# Redesigning a minibinder for a haem-NO-binding protein

The target was a haem-NO-binding protein from Nannocystis.

Target sequence: MKGVVFTEFLEMVESRFSGEMVEELLGSCDLASGGAYTSIGTYDHRELVALVGALSERTGAPAGALVHEFGRHLLRRFAVGFPDFFTAARDTFGFLNRVEGYVHTEVRKLYEDAELPTFVCSPVVDGRMDMVYRSSRGFADLAHGLMEATAEHYGEAIAVEVEDLSGGARTHVRFRLRKLQPAE

Starting binder: MEWFDEAYERYKRQFAKESPELAERFAKFAEETKRDFEEIEARVEREAGEEDSPEAKQKRLRIEVRKWDREVFEHLPKLYREYLRSQARRAAQ

Predicted starting complex, target first:
């Protein structure tokens, strides 16, 4: 997992809670990295799972809700750092359709060895699109947060319905997206 | 640092496949940031007191690395944005 995921998670924790919370999480987890993350490094994804778990314990928030909030944070930060990915698309569905073929390809150029989920998008019909998520890492809540923040970025109201096809493992999930009002 | 050098070599290989110009700029960026990271590690070790536990040293390293990474992260997106704009200009010509 690329270090930018870890450094941005800690930025979210500092912003939402405190710098003291960040140090408490890092000190309470047995991290092979020692918690000295660089955005360009590569680290075991289980360290992120441990950090999310520690945050969940300390805040009482469900881990899935924290991962969902992190997905929203990542998209907002990504839009600031990489605005050209977003200007290449006209709307939310346009951006999401480009994720697998374009955005993931360009992210791997910048962050070599990025381990990215796969997405299969259905055709857009009557303001609706399905997006099927697959990853061995079970971070579908992150993808959900990313989708919501994408809609916010383009100023669109989109309902997202979630069906876990993996029996709760969140490794194979169908997202049903529907525009709630006409474009414009 | 072996993991640090490995990470930067991966980036250099990837950018070289896309653009020799981007690869050169990233190589310069990587060299500068590697030097800075090595100085952070040396400073943390040099300034460690006899009373500092391994945990206290590690905490100071985390804090210093995080401060440094915030500066480095600003430069990485900028390099990539310049690459994307150069690609768009070539396609338009």
């Amino acid at each position: 997992m690329k270090g930018v995921v870890f450094t941005e998670f800690l930025e979210m924790v500092e912003s939402r809670f405190s710098g003291e919370m960040v140090e408490e999480l890092l000190g309470s987890c047995d991290l092979a990295s020692g918690g000295a993350y660089t955005s360009i490094g590569t680290y075991d994804h289980r360290e992120l799972v441990a950090l999310v778990g520690a945050l969940s314990e300390r805040t009482g928030a469900p881990a899935g809700a924290l991962v969902h909030e992190f997905g929203r944070h990542l998209l907002r930060r990504f839009a600031v750092g990489f605005p050209d990915f977003f200007t290449a698309a006209r709307d939310t569905f346009g951006f999401l359709n480009r994720v697998e073929g374009y955005v993931h390809t360009e992210v791997r150029k910048l962050y070599e060895d990025a381990e990215l989920p796969t997405f299969v998008c259905s055709p857009v019909v009557d303001g609706r699109m399905d997006m099927v998520y697959r990853s061995s890492r079970g971070f579908a809540d992150l993808a959900h947060g990313l989708m919501e923040a994408t809609a916010e970025h383009y100023g669109e109201a989109i309902a997202v319905e979630v069906e876990d096809l993996s029996g709760g493992a969140r490794t194979h999930v169908r997202f049903r997206l529907r525009k709630l009002q006409p474009a414009e | 640092m072996e993991w640090f050098d490995e990470a930067y070599e991966r980036y250099k290989r990837q950018f070289a496949k896309e653009s020799p110009e981007l690869a050169e700029r990233f190589a310069k960026f990587a060299e500068e940031t590697k030097r800075d990271f090595e100085e952070i590690e040396a400073r943390v070790e040099r300034e460690a007191g006899e009373e500092d536990s391994p945990e206290a040293k590690q905490k100071r390293l985390r804090i210093e690395v995080r401060k440094w990474d915030r500066e480095v992260f600003e430069h990485l997106p900028k390099l990539y944005r310049e690459y994307l704009r150069s690609q768009a200009r070539r396609a338009a010509q």

Every structure and every effect on binding described here was predicted by computer, and none was measured.

1. With Leu84Phe, the binder was predicted to hold the target about as firmly as the starting design, which stayed the baseline. On the binder's third helix, Leu84 had rested against the target's Asp84 and Phe85. The larger ring kept Phe85 and reached Phe82, Glu106 and Leu110. Elsewhere, the binder's Tyr11 and Tyr80 each lost a hydrogen bond, which may have offset the extra packing.

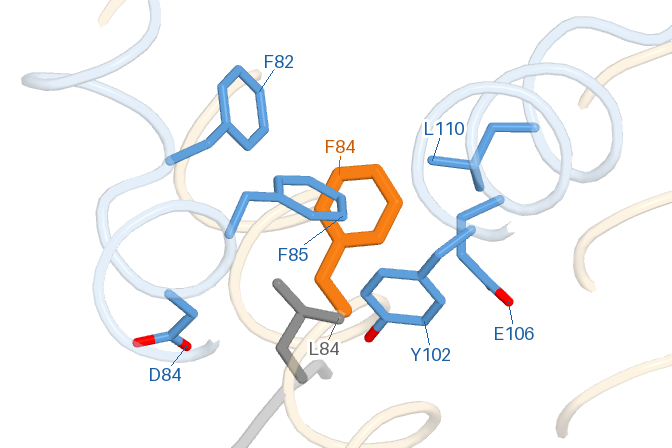
Leu84Phe near the target's Phe82, Phe85, Glu106 and Leu110, with the old side chain in gray, the new one in orange and target residues in blue. Here and below, any dashes link polar atoms that lie close in one sampled model; only those that persist from model to model count as bonds in the text.

2. In the Arg70Met variant, the binder's modelled hold on the target was weaker. Arg70, also on the third helix, had formed salt bridges with the target's Glu11 and Glu14, whereas methionine only grazed Glu11. A long but uncharged side chain was apparently a poor partner for two carboxylates, and arginine stayed.

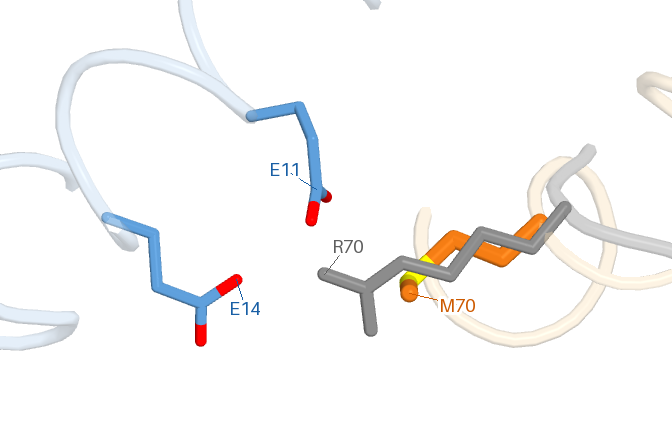
Arg70Met beside the target's Glu11 and Glu14.

3. The short version for Ala7Glu: likely no change in binding. On the first helix, alanine had just brushed the target's Ile40. Glutamate reached further along that loop, touching Gly41 and hydrogen bonding to Thr42. Meanwhile, the binder's Tyr80 lost a hydrogen bond to the target's Glu106, so the gains and losses may have cancelled. The substitution was not kept.

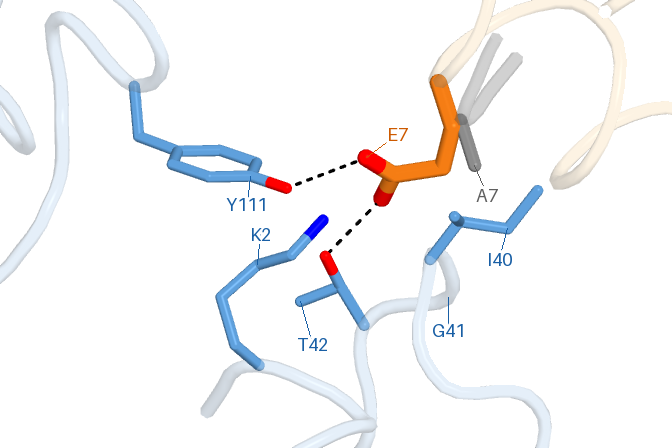
Ala7Glu with the target's Ile40, Gly41 and Thr42.

4. For Phe15Asp, the computed verdict on binding was neutral. The first-helix phenylalanine had lain against the target's Lys109 and Leu110, while aspartate made only glancing contact with Lys109. Losing a whole aromatic ring at so little cost suggested that this packing contributed little. The baseline was unchanged.

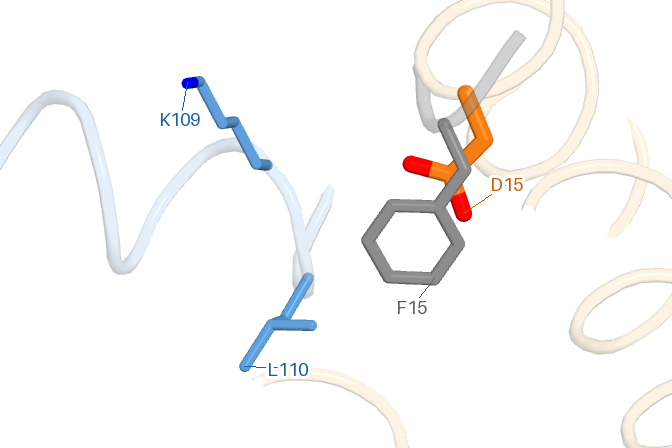
Phe15Asp next to the target's Lys109 and Leu110.

5. Tyr83Leu seemed binding-neutral in the prediction and was left behind. Tyr83, late in the third helix, had only skimmed the target's Glu106 and Lys109, and leucine made no lasting contact at all. There was probably little to lose at this fringe of the interface.

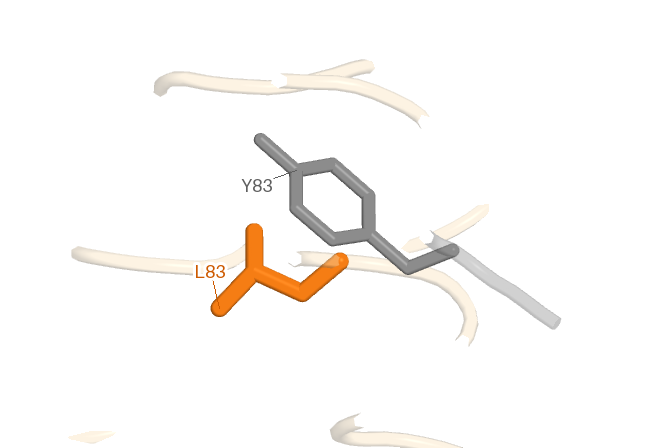
Tyr83Leu, with the old binder overlaid on the new pose and no target residue near enough to draw.

6. The Pro77Gln variant was predicted to engage the target more strongly than the baseline did, and it became the new baseline. Proline had touched the target's Gly81 and Phe82. Glutamine kept only Phe82, which the binder's Leu84 now reached too, and several contacts elsewhere disappeared. The contacts alone did not explain the gain. Proline lacks the backbone NH that a helix uses for hydrogen bonding, so replacing it may have let the third helix sit more comfortably.

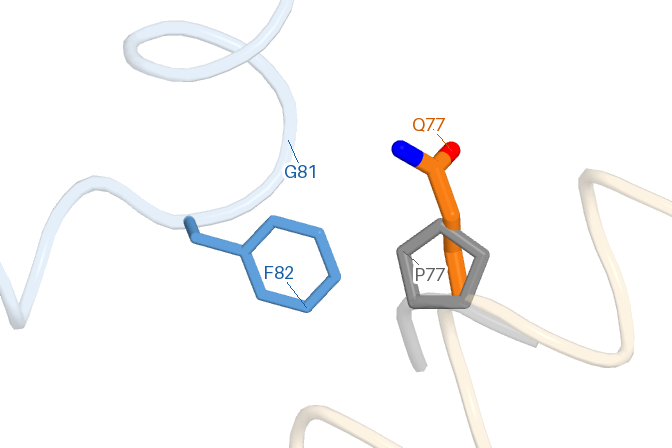
Pro77Gln facing the target's Gly81 and Phe82.

7. With Asp69His and Arg81Val together, the binder was expected to hold the target less firmly. Histidine preserved the aspartate's contact with the target's Thr38 and its hydrogen bonds to the side chain and backbone of Ser39, and it also reached Thr7. Valine gave up the arginine's hydrogen bond to the target's Gly81 backbone and most of its contact with Phe82. That was the more visible loss, but either third-helix substitution could have been responsible, and both were dropped.

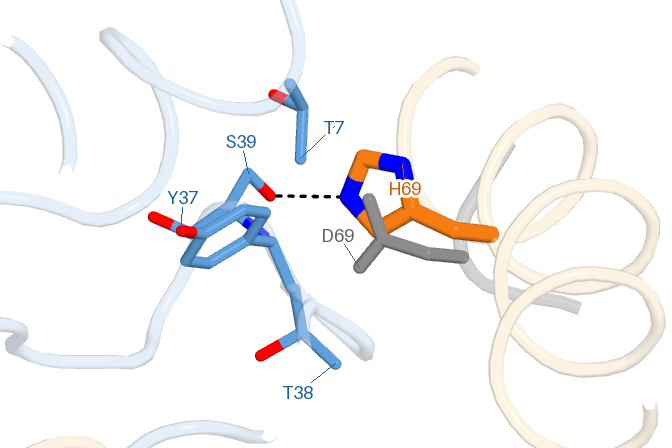
Asp69His among the target's Thr7, Thr38 and Ser39.

8. In the variant with Arg81Gln and Leu84Asp, the predicted hold was about the same, so the baseline stood. Like arginine, glutamine hydrogen bonded to the target's Gly81 backbone and touched Phe82, suggesting that a long hydrogen bond donor could serve without a charge. Aspartate lost the leucine's packing against the target's Phe82 and Phe85. New contacts between the binder's N-terminal region and the target's Gly41 and Thr42 may have compensated.

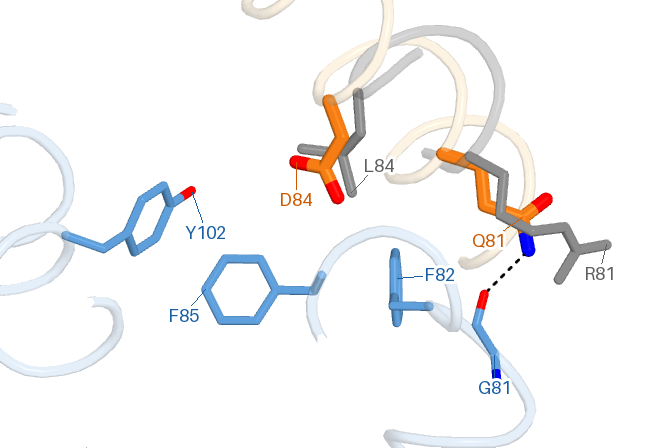
Arg81Gln and Leu84Asp near the target's Gly81, Phe82, Phe85 and Tyr102.

9. The short version for Arg66Val: likely worse binding. One helical turn from the binder's Arg70, Arg66 had formed salt bridges with the same target pair, Glu11 and Glu14. It had also lain against the target's Leu10 and hydrogen bonded to its backbone. Short, nonpolar valine retained none of this and was discarded. The acidic patch appeared to need both arginines.

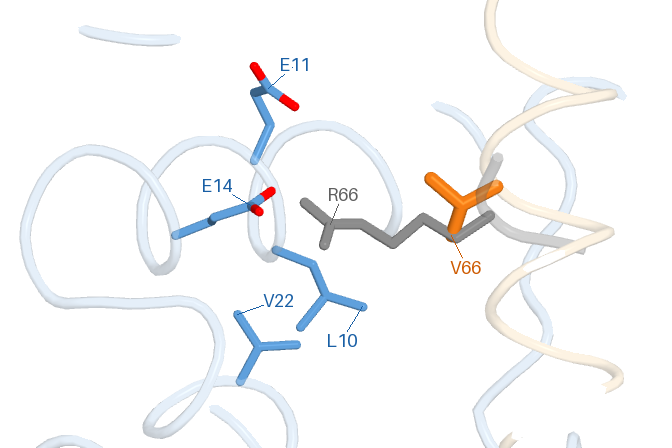
Arg66Val opposite the target's Leu10, Glu11 and Glu14.

10. For Gln14Thr with Leu61Lys, the modelled verdict was neutral, and neither was kept. On the first helix, glutamine had leaned on the target's Lys109 and Leu110; threonine kept Leu110 and hydrogen bonded to the Lys109 backbone. On the third helix, lysine touched the target's Ala36 as leucine had, plausibly through the hydrocarbon part of its side chain.

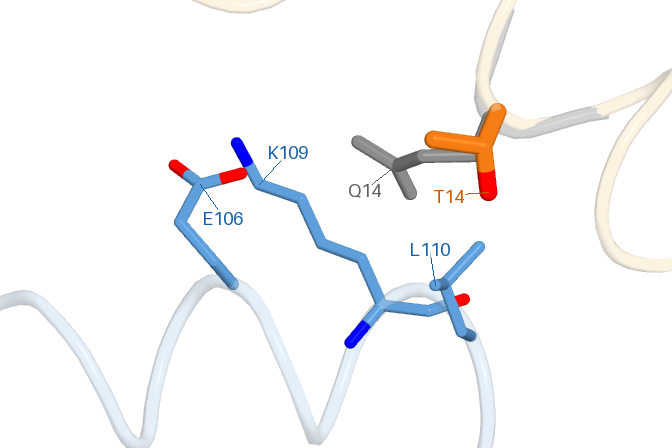
Gln14Thr by the target's Glu106, Lys109 and Leu110.

11. Phe73Trp with Leu84Phe seemed to help predicted binding, and the pair joined Gln77 in a new baseline. Midway along the third helix, tryptophan met the same target residues as phenylalanine, Val4 and Ser39, but with a broader ring. Phe84 kept the leucine's contacts with the target's Phe82 and Phe85 and added Tyr102, forming an aromatic cluster. Leu84Phe had been neutral in design 1, but that binder still had Pro77, so the gain could have come from either ring or from the combination.

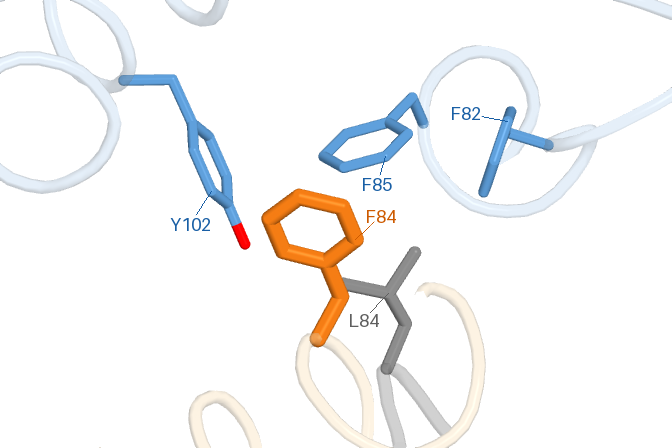
Leu84Phe with the target's Phe82, Phe85 and Tyr102.

12. The variant with Glu55Ile and Arg62Gln was computed to engage the target about as strongly as the baseline, which remained in place. Neither residue at binder position 55 made steady contact. Arg62, on the third helix, had formed a salt bridge with the target's Glu23 and lain across Leu26, Gly34, Gly35 and Ala36. Glutamine lost the bridge but kept Leu26 and Gly35 and hydrogen bonded to the Gly34 backbone, perhaps a fair exchange.

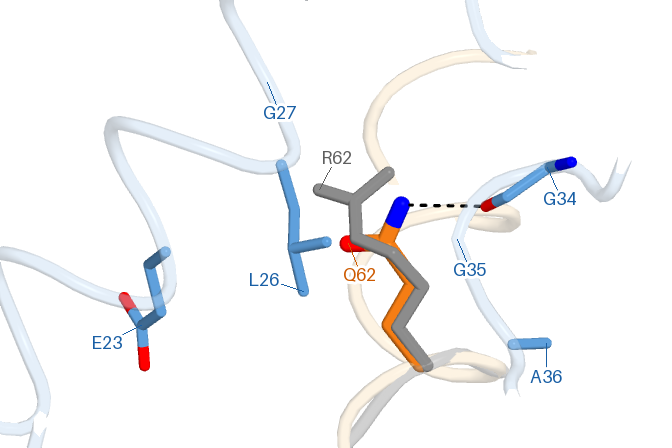
Arg62Gln near the target's Glu23, Leu26 and the loop from Gly34 to Ala36.

13. With Arg62Met and Phe84Ala, the binder was predicted to hold the target less firmly, and neither substitution was carried forward. Methionine still touched the target's Leu26, Gly35 and Ala36 but lost the Glu23 salt bridge and, unlike glutamine, offered no hydrogen bond in return. Alanine was too short to reach the target's Phe82, Phe85 and Tyr102. Either loss could have mattered, although earlier paired designs had tolerated giving up the charge at 62 or the packing at 84.

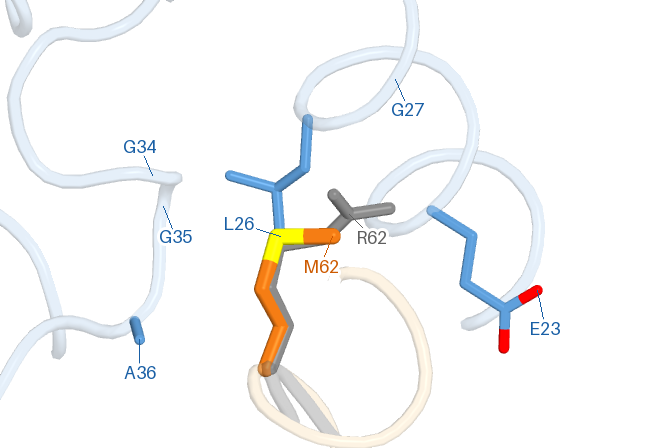
Arg62Met alongside the target's Glu23, Leu26, Gly35 and Ala36.

14. In the variant with Phe29Tyr and Asp69Glu, the modelled hold was weaker, so both were set aside. On the second helix, tyrosine largely lost the phenylalanine's contact with the target's Ile40. Glutamate, like histidine before it, kept the aspartate's contacts with the target's Thr38 and Ser39 and added Thr7. Both larger residues at 69 appeared in poorer designs, hinting that compact aspartate fitted best, though neither was tried alone.

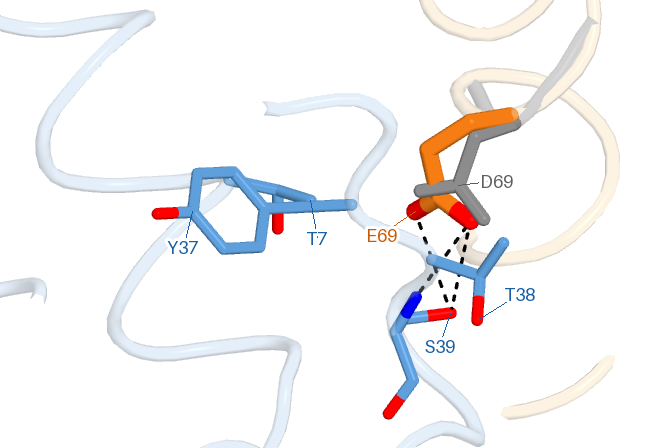
Asp69Glu with the target's Thr7, Thr38 and Ser39.

15. The short version for Lys59Arg: likely no change in binding. Early in the third helix, both residues rested against the target's Glu23 without forming a salt bridge. One long, positive side chain seemed as good as the other, and lysine stayed.

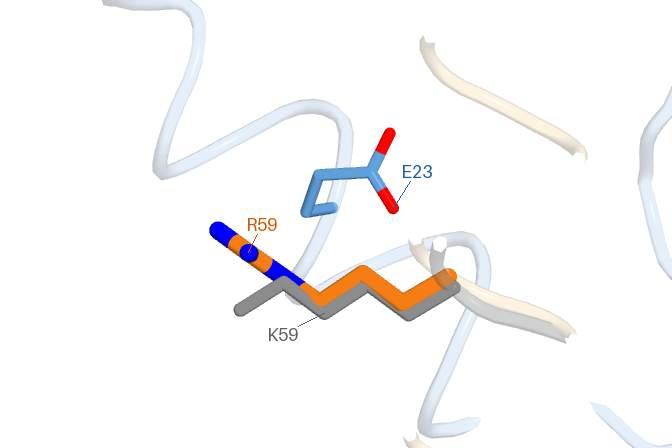
Lys59Arg beside the target's Glu23.

The best binder overall was design 11, which carried Phe73Trp, Pro77Gln and Leu84Phe. It was predicted to bind far better than the starting design, with a confidently modelled interface.

Final binder: MEWFDEAYERYKRQFAKESPELAERFAKFAEETKRDFEEIEARVEREAGEEDSPEAKQKRLRIEVRKWDREVWEHLQKLYREYFRSQARRAAQ

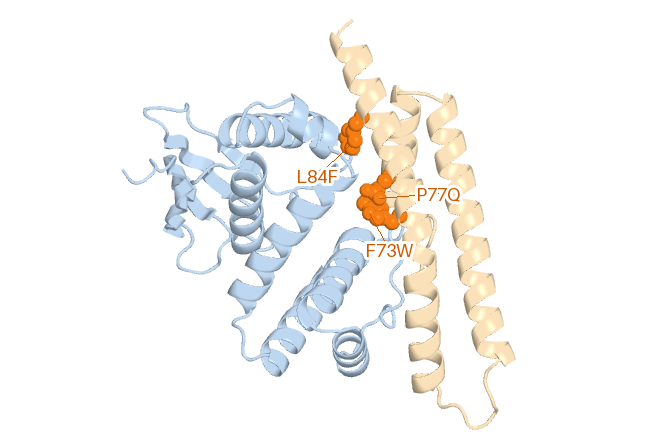
The final complex, with the target in pale blue, the binder in pale orange and the side chains that differ from the start as orange spheres.

Against this target, the predictions favored a binder whose third helix carried most of the interface. The clearest preference was for long, positive side chains at binder positions 66 and 70, facing the target's Glu11 and Glu14. They also favored glutamine over proline at 77 and, as a pair, large aromatics at 73 and 84, the first against the target's Val4 and Ser39 and the second against Phe82, Phe85 and Tyr102.

More tentatively, they favored keeping aspartate at binder position 69 to bond with the target's Ser39, phenylalanine at 29 against Ile40, and long hydrogen bond donors such as arginine or glutamine at 62 and 81. Binder positions 7, 14, 15, 55, 59, 61 and 83 tolerated the substitutions tried. The main things to avoid, by these predictions, were nonpolar replacements for the arginines at the acidic patch and a proline at 77.